# Reading a three-helix minibinder against a DUF385 domain protein

Target, a DUF385 domain-containing protein from Actinomycetes: MGTETKPAGRPAGRAQKLRVQGLVNAISRAALSTPGVAKGIGQNLILLYVYGRKSGKRYAIPIAYMAHDGKILIGTQFGWSRNLRTGDPIQVRYKGKLRSADVEVVTDPDRVAELYTVMCRKNHAFANFHAIGFDSSGEPDADAVRAAVEQGARAILLTPQVG
Starting binder, a 67-residue minibinder: VIKELEFAISQASEIVLELAGDEEKFKKLEKLVKDFVKEVAKKKANPKEIIKLFKKLLEKAKKIANQ

Predicted structure:
């Protein structure tokens, strides 16, 4: 009689996971309740299945990304990114399909600054969030970019695996 | 407008995940998000107002995260 039974009940960690995931989902639903723009929301969102730093639980979070050199580029200052390692794939939902994605965590400060400059050019809301202004030529302010890097801004490149 | 909303969704979701496991801060964030959802429901069909509400949510959420 080697049949294992399914766990009964809901452990405290599972209740916390549902609470956190529910809050993330509520934010998305609020934005999607906006008629006229709801059809366009999601074109530049990728759903990442990542672990919370403190909880150790896996969550599905929508992350804004940019296409760059055939890869998915993400800039973040938050701790969930510290659970990522170059060479350790993560699960994503990209363009509606569940896929494994190869991960590169960019560590060279000059490369991070270059990528943040690219991201600021492509999305001024990104620049504003990171307190990166633009100079008189319309380029992201190089000193502000360097300050963001020094404050712990990170860049992540994802490549969805074929398959 | 769409890119702004997508970025706001992304940042708010990242802050939720950042505070998961810090119960005192997470409770503050829960209240902010619940109040935000109620305000969005009152003002739906107006993207400019929704963006303003998101910006306010993000400002307050960042302060909680940085305490």
């Amino acid at each position: 009689m080697g049949t294992e039974t399914k766990p009964a009940g809901r452990p405290a960690g599972r209740a916390q996971k549902l609470r956190v995931q529910g809050l993330v989902n509520a934010i998305s639903r609020a934005a999607l309740s906006t008629p006229g723009v709801a059809k366009g929301i999601g074109q530049n969102l990728i759903l990442l299945y990542v672990y919370g730093r403190k909880s150790g639980k896996r969550y599905a979070i929508p992350i804004a990304y940019m296409a760059h050199d055939g890869k998915i580029l993400i800039g973040t200052q938050f701790g969930w990114s510290r659970n990522l390692r170059t060479g350790d794939p993560i699960q994503v939902r990209y363009k509606g399909k569940l896929r494994s994605a190869d991960v590169e965590v960019v560590t060279d400060p000059d490369r991070v600054a270059e990528l943040y400059t690219v991201m600021c050019r492509k999305n001024h809301a990104f620049a504003n969030f990171h307190a990166i202004g633009f100079d008189s030529s319309g380029e992201p302010d190089a000193d502000a970019v360097r300050a963001a890097v020094e404050q712990g801004a990170r860049a992540i490149l994802l490549t969805p695996q074929v398959g | 407008v769409i890119k702004e909303l997508e970025f706001a969704i992304s940042q708010a979701s990242e802050i939720v995940l950042e505070l998961a496991g810090d119960e005192e801060k997470f409770k503050k964030l829960e209240k902010l998000v619940k109040d935000f959802v109620k305000e969005v429901a009152k003002k739906k069909a107006n993207p400019k107002e929704i963006i303003k509400l998101f910006k306010k949510l993000l400002e307050k959420a960042k302060k909680i995260a940085n305490q």

The target offers several neighboring surfaces. One helix presents Arg19, Val20, Leu23, Ile27 and Ala30, mostly apolar with a positive charge at one end. A loop at Gly42 to Asn44 exposes polar backbone. A strand face carries Tyr59, Ile61 and Ile63, with Phe78 and Trp80 nearby, and Phe129 lies on a separate helix. The binder answers with three helices: helix 1 crosses the strand face and the Gly42 loop, helix 2 runs along the apolar helix, and helix 3 lies near Thr34, Ile27 and Phe129.

Structures and answers alike are computed: they sum up how a prediction model sees the interface, not what a laboratory found. Whether any of these designs really binds is unknown. Each step is compared with the reference, the best design so far, which at first is the starting binder.

## The Gly42 loop and the apolar helix

Q: Which direction does the predicted affinity for the target move with aspartate in place of Glu6 and threonine in place of Glu30?

A: Nowhere; it is expected to stay put, and the reference is unchanged. Glu6, on helix 1, hydrogen-bonds to the target's backbone at Gly42, Gln43 and Asn44, and to the Asn44 side chain. Asp6 keeps all of these, probably because it retains the acidic group. On helix 2, Thr30 still packs on Leu23 but loses Glu30's salt bridge with Arg19.

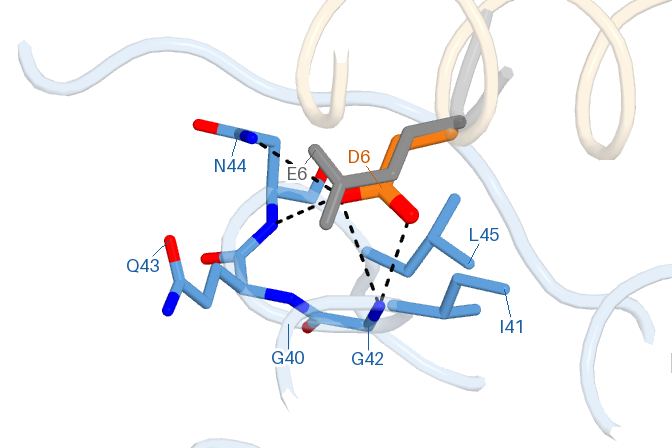
Aspartate in place of Glu6, with the old side chain gray, the new one orange and target residues Ile41 to Asn44 among those in blue. In every panel, a dashed line is a polar contact in that particular model; the text follows the consensus of the predictions, so the two can differ.

Q: Does threonine in place of Val37 do anything to predicted binding at all?

A: Not really; the model calls it neutral, and Val37 stays in the reference. This helix 2 residue makes only slight contact with the target's Ala26 and Ala30. Thr37 settles against Ala26 instead. The two side chains are close in size, which may be why little changes.

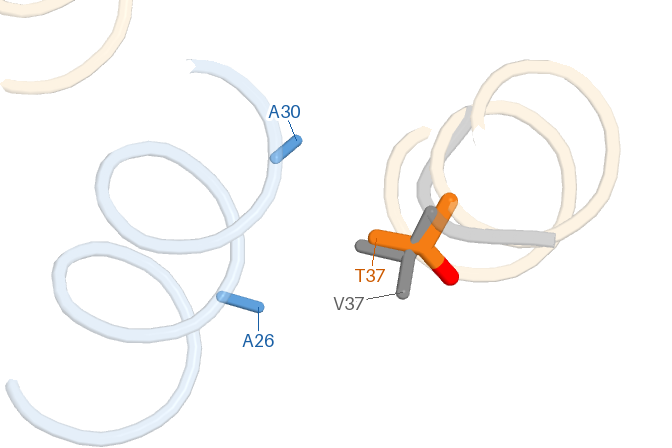
Threonine in place of Val37, shown with target residues Ala26 and Ala30.

Q: In which direction does serine in place of Glu30 push predicted binding?

A: Nowhere; it stays put, and Glu30 is kept. Glu30 packs on the target's Arg19 and Leu23 and forms a salt bridge with Arg19. Ser30 is too short and uncharged to do the same, and only the Leu23 contact survives. As with threonine here, losing the charge pair carries no predicted cost, so this salt bridge seems dispensable.

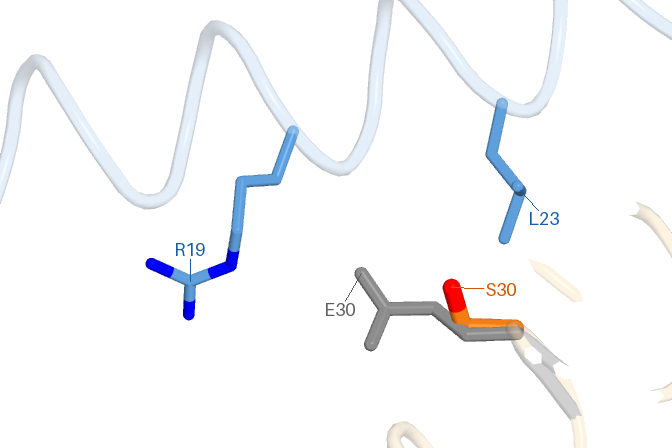
Serine in place of Glu30, shown with target residues Arg19 and Leu23.

## The strand edge and the Arg19 corner

Q: Which direction does the predicted affinity move with glutamate in place of Ser10 and tryptophan in place of Phe36?

A: Nowhere; no shift is expected, and neither mutation is carried forward. On helix 1, Ser10 packs on the target's Ile63 and Ala64 and hydrogen-bonds to the backbone of Ala64. Glu10 keeps that bond and the Ile63 contact but gives up packing on Ala64. On helix 2, Trp36 rests on Ala30 just as Phe36 does, one aromatic ring system replacing another.

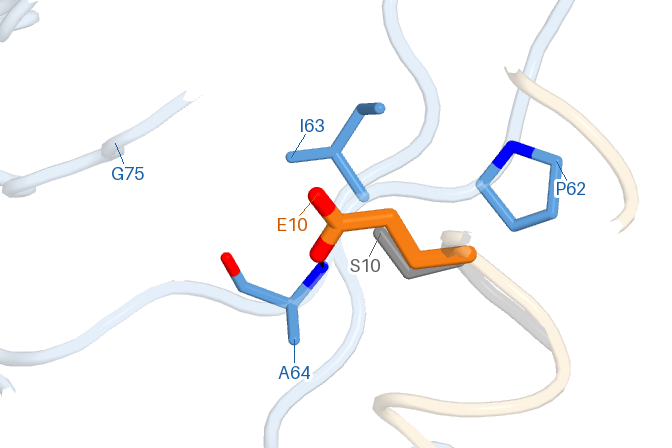
Glutamate in place of Ser10, shown with target residues including Ile63 and Ala64.

Q: Does the pair of glutamate in place of Phe26 and leucine in place of Pro47 do anything to predicted binding?

A: Not really; it is predicted neutral, and the reference stands. Phe26, near the start of helix 2, covers the target's Arg19, Val20 and Leu23, while Glu26 keeps only Val20. Pro47, at the start of helix 3, packs on Thr34 and Val37, while Leu47 grazes Val37 alone. The contacts shrink at both places, and they do not explain why the prediction holds steady.

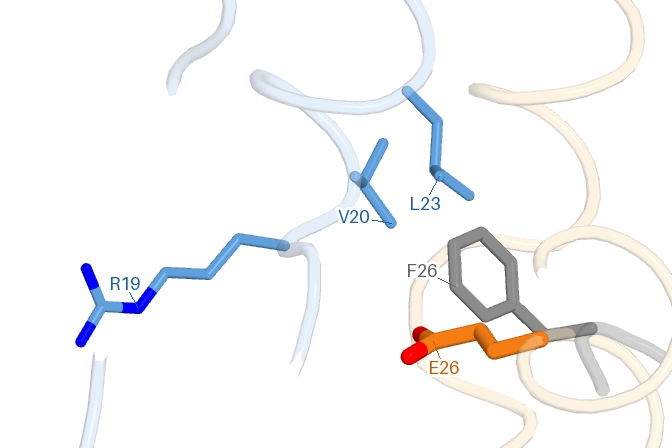
Glutamate in place of Phe26, from the step that also changes Pro47, shown with target residues Arg19, Val20 and Leu23.

Q: In which direction does glutamine in place of Glu18 push predicted binding?

A: Nowhere; it stays put, and Glu18 remains. At the end of helix 1, Glu18 packs on the target's Phe78 and hydrogen-bonds to the backbone of Gly79. Gln18 does both. It is similar in size and still polar, so the negative charge itself appears to matter little here.

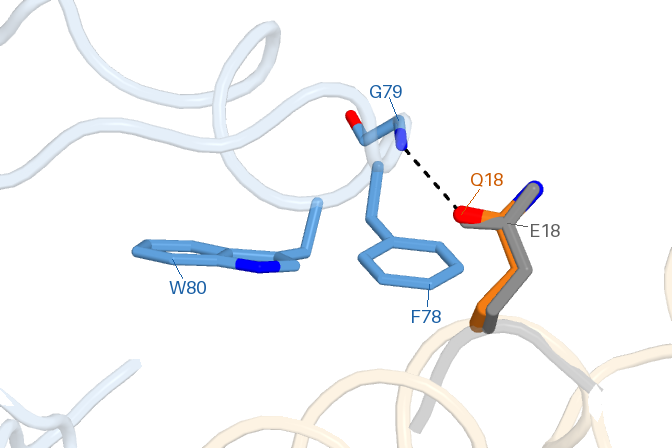
Glutamine in place of Glu18, shown with target residues Phe78, Gly79 and Trp80.

Q: Which direction does the predicted affinity move when glutamate replaces Phe26 alone?

A: Nowhere; it is again expected to stay level, and Phe26 stays in the reference. Glu26 touches Val20 but not Arg19 or Leu23, and the neighboring salt bridge between the binder's Glu23 and the target's Arg19 also disappears. The contacts alone would suggest a loss, so the neutral result remains unexplained.

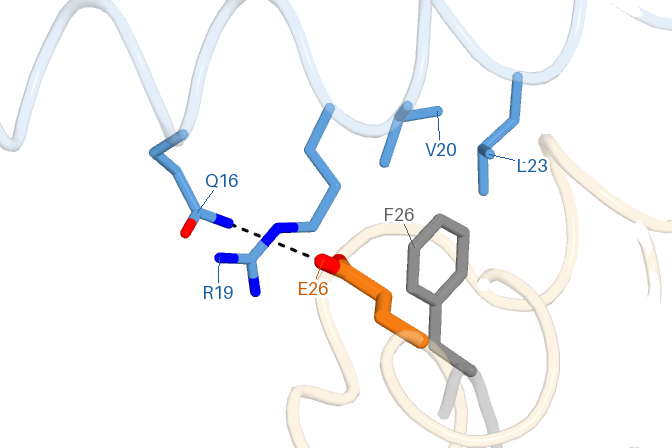
Glutamate in place of Phe26 as a single mutation, shown with target residues Gln16, Arg19, Val20 and Leu23.

## Phe129 and the Thr34 end

Q: Does valine in place of Leu58 do anything to predicted binding?

A: Yes, it is predicted to strengthen it, and Val58 joins the reference. Leu58, on helix 3, has no steady contact with the target, whereas Val58 packs on Phe129. An apolar side chain resting on an aromatic ring is a plausible reason for the gain. Nearby, the binder's Phe54 and Leu57 also pick up contacts with the target's Ala30 and Ile27.

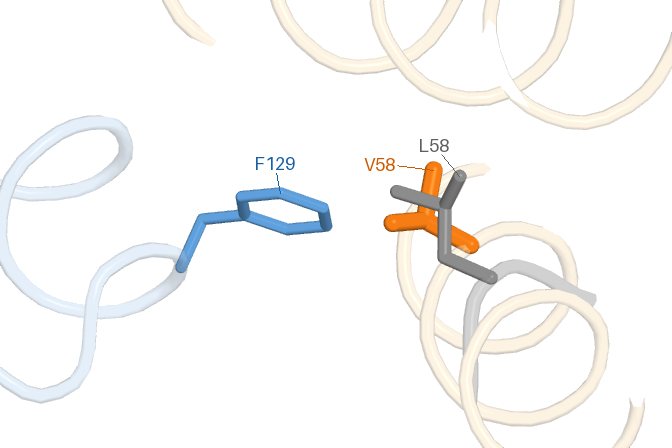
Valine in place of Leu58, shown with target residue Phe129.

Q: In which direction do glutamine in place of Lys3 and phenylalanine in place of Ile50 together push predicted binding?

A: Downward, so neither is kept. Lys3, on helix 1, makes slight contact with the target's Asn44 and Asn123, and Gln3 does no better with Asn123 and Ala125. On helix 3, Phe50 keeps Ile50's packing on Thr34 and adds Pro35. Elsewhere, Glu6 loses its bond to the Asn44 side chain, and Lys62 leaves Phe129. Those losses may contribute, but the step cannot say which mutation is responsible.

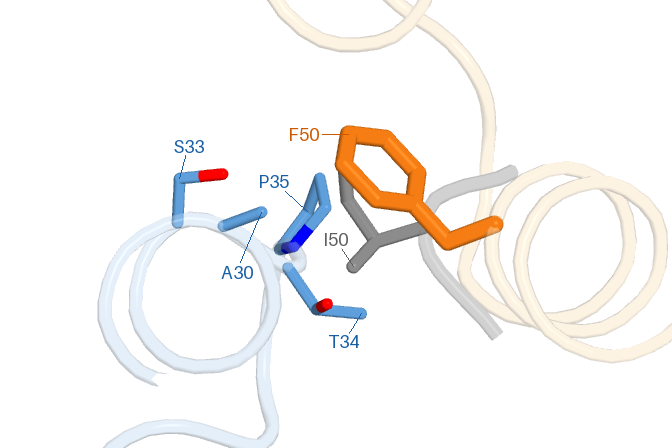
Phenylalanine in place of Ile50, shown with target residues Ala30, Ser33, Thr34 and Pro35.

## The Ile27 ridge

Q: Which direction does the predicted affinity move with glutamate in place of Ala12?

A: Downward, and by a large margin, so Ala12 stays. This small helix 1 residue packs on the target's Ile27. Glu12 still touches Ile27, so the loss is not one of contact. More likely, a bulky, charged side chain suits this apolar spot poorly. Contacts from the binder's Ser13 to Val24 and Lys62 to Phe129 vanish as well.

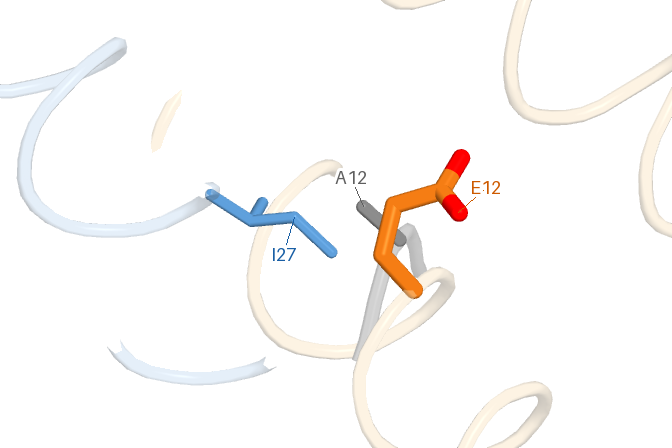
Glutamate in place of Ala12, shown with target residue Ile27.

Q: Does aspartate in place of Leu57 do anything to predicted binding?

A: Yes, it is predicted to weaken it, and the reference keeps Leu57. On helix 3, Leu57 packs on the target's Ile27, while Asp57 has no steady contact with the target. A charged group is a poor substitute for an apolar one beside isoleucine, which probably accounts for the drop, even though the binder's Phe54 moves onto Ile27.

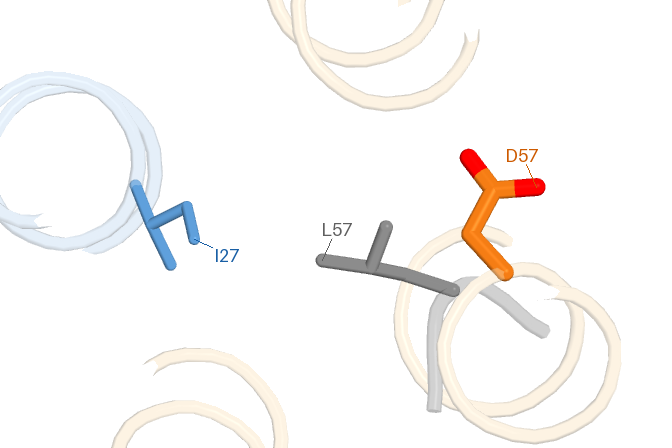
Aspartate in place of Leu57, shown with target residue Ile27.

## The strand face and the Phe129 patch

Q: In which direction do serine in place of Glu14 and glutamine in place of Glu23 push predicted binding?

A: Nowhere; it stays put, and both glutamates remain. Glu14, on helix 1, packs on the target's Ile63, Phe78 and Trp80 and hydrogen-bonds to Thr76 and Trp80. The shorter Ser14 keeps only Phe78 and the Trp80 bond. On helix 2, Gln23 trades a salt bridge with Arg19 for slight touches on Gln16 and Arg19. The contacts do not explain why so much can go without a predicted cost.

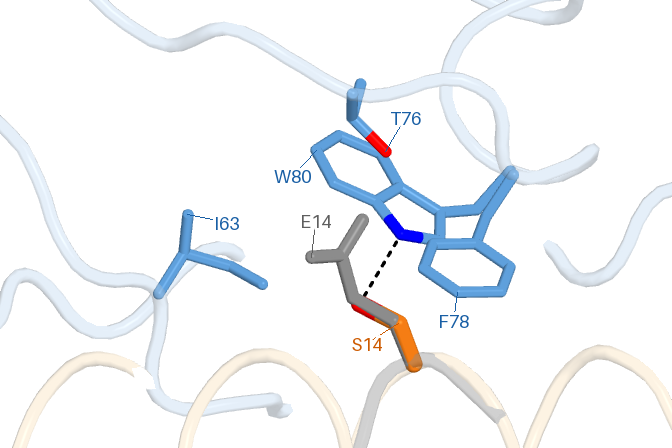
Serine in place of Glu14, shown with target residues Ile63, Thr76, Phe78 and Trp80.

Q: Which direction does the predicted affinity move with glutamate in place of Phe7 and glutamine in place of Pro47?

A: Upward, and both mutations enter the reference. On helix 1, Glu7 stays packed on the same target residues as Phe7: Ala125, Phe126 and Phe129. At the start of helix 3, Pro47 makes only slight contacts, whereas Gln47 packs on Thr34 and hydrogen-bonds to the backbone of Pro35. That new polar contact may help, but the two mutations arrive together and the credit cannot be divided.

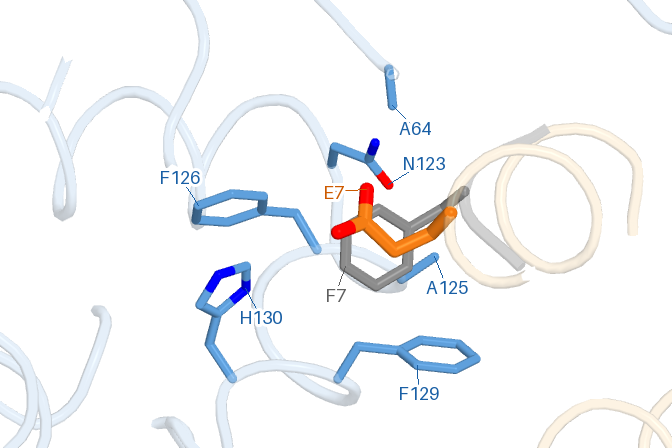
Glutamate in place of Phe7, shown with target residues including Ala125, Phe126 and Phe129.

## Lys54 and the Ala125 edge

Q: Does proline in place of Asp22 do anything to predicted binding?

A: Yes, it is predicted to weaken it, so Asp22 stays. In the loop between helices 1 and 2, Asp22 forms a salt bridge with the target's Lys54. Pro22 packs on Lys54 but has no charge to offer it. That may be only part of the story, since the same salt bridge also disappears in earlier steps that cost nothing.

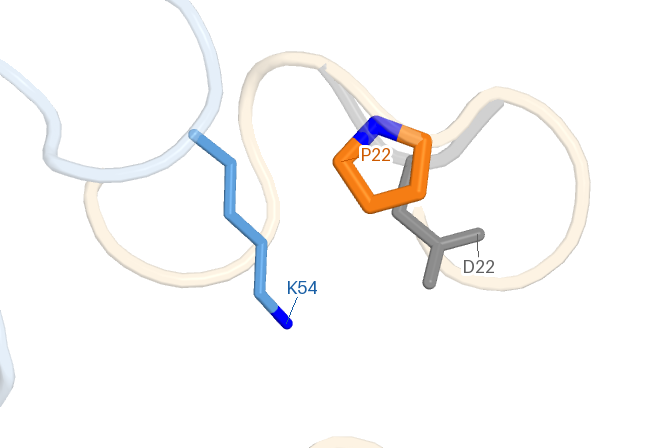
Proline in place of Asp22, shown with target residue Lys54.

Q: In which direction do aspartate in place of Glu4 and glycine in place of Lys44 push predicted binding?

A: Nowhere; it stays put, and the reference is unchanged. Glu4, on helix 1, packs on the target's Ala125, and the shorter Asp4 only skims Ala125 and Phe129. Lys44, in the loop before helix 3, has faint contact with Ser33 and Pro35, and Gly44 keeps a trace of the latter. Both sites contribute little to begin with, which fits a flat result.

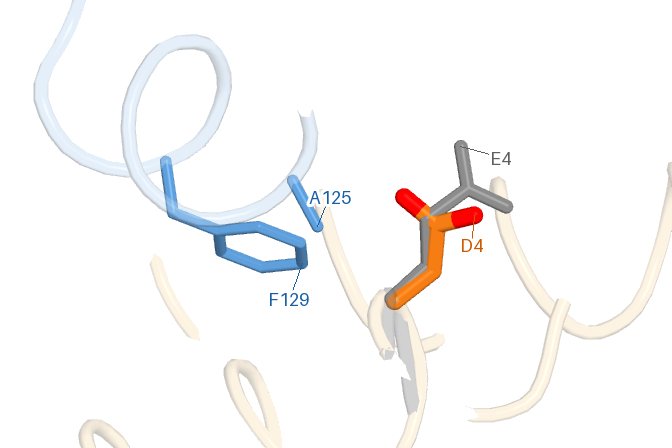
Aspartate in place of Glu4, shown with target residues Ala125 and Phe129.

## Trp80, Leu23 and the strand floor

Q: Which direction does the predicted affinity move with glutamine in place of Glu14?

A: Nowhere; no change is expected, and Glu14 is retained. Gln14 reproduces every contact: packing on the target's Ile63, Phe78 and Trp80, and hydrogen bonds to Thr76 and Trp80. Similar size and polarity seem to be enough, with no need for the charge.

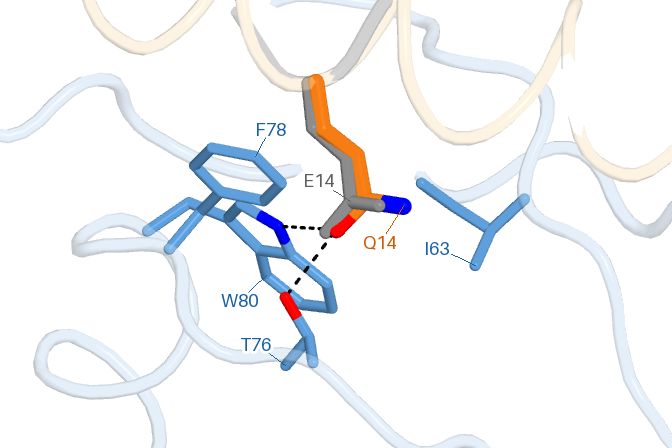
Glutamine in place of Glu14, shown with target residues Ile63, Thr76, Phe78 and Trp80.

Q: Does the pair of isoleucine in place of Lys27 and glutamine in place of Val33 do anything to predicted binding?

A: Yes, it is predicted to weaken it, and neither is kept. Both sit on helix 2. Ile27 of the binder brushes the target's Arg19 much as Lys27 does. Val33 packs on the target's Leu23 and Ile27, but Gln33 holds only Leu23. A polar side chain on this apolar surface is a possible cause, though the pair is never separated.

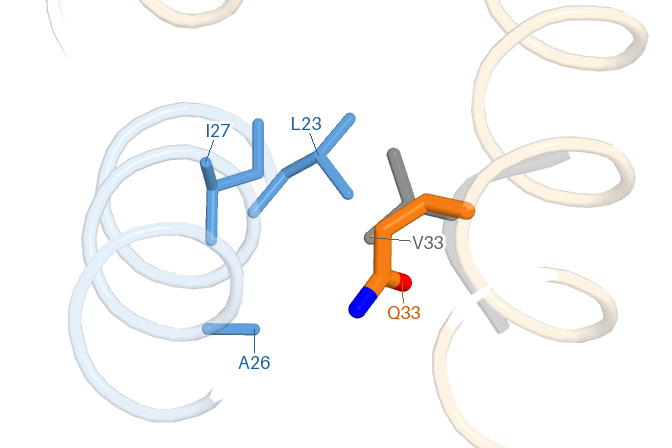
Glutamine in place of Val33, shown with target residues Leu23, Ala26 and Ile27.

Q: In which direction does methionine in place of Leu17 push predicted binding?

A: Nowhere; it stays put, and Leu17 remains. Near the end of helix 1, Leu17 packs on the target's Gly52, Tyr59, Ile61 and Trp80. Met17 keeps all four and adds Val50. Both side chains are apolar and of similar bulk, so the swap may simply preserve what was already there.

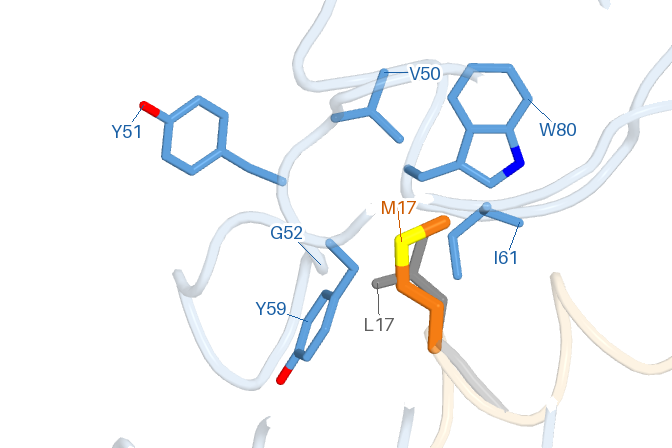
Methionine in place of Leu17, shown with target residues including Val50, Gly52, Tyr59, Ile61 and Trp80.

## The whole interface

The best design overall is the last reference, which differs from the starting binder by Glu7, Gln47 and Val58. Its predicted improvement over the start is large.

Final binder: VIKELEEAISQASEIVLELAGDEEKFKKLEKLVKDFVKEVAKKKANQKEIIKLFKKLVEKAKKIANQ

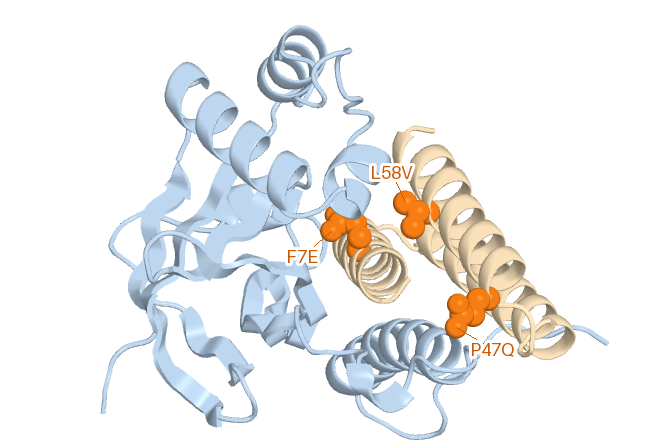
The whole final complex, with the target pale blue, the binder pale orange and the side chains that differ from the start as orange spheres.

## What this target wants from a binder

The predictions favor small or apolar side chains opposite the target's Ile27. Ala12 and Leu57 both lose out to acidic replacements, Ala12 heavily. Val33 probably belongs with them, though it was tested only alongside a change at Lys27. Near Phe129, valine at position 58 is the one gain that a single mutation isolates.

Polar side chains do well where the target exposes backbone. Position 6 serves the Gly42 loop with either acid, position 10 reaches Ala64 with serine or glutamate, and position 18 reaches Gly79 with glutamate or glutamine. Gln47 adds a similar bond at Pro35. It shares its gain with Glu7, so the pair is favored but neither half is proven.

On the strand face, position 17 wants an apolar side chain of leucine's or methionine's size. Position 14 accepts glutamate or glutamine, and serine also passes in a paired test. Around Arg19 the design is forgiving: position 30 can lose its charge and position 26 its aromatic ring without predicted harm.

What to avoid, by these predictions, is an acidic residue facing Ile27 and proline at loop position 22. Changing Lys3 and Ile50 together is also disfavored, with the blame unassigned. Finally, counting contacts is not enough: several steps lose them at no predicted cost, while Glu12 keeps its contact and fares far worse.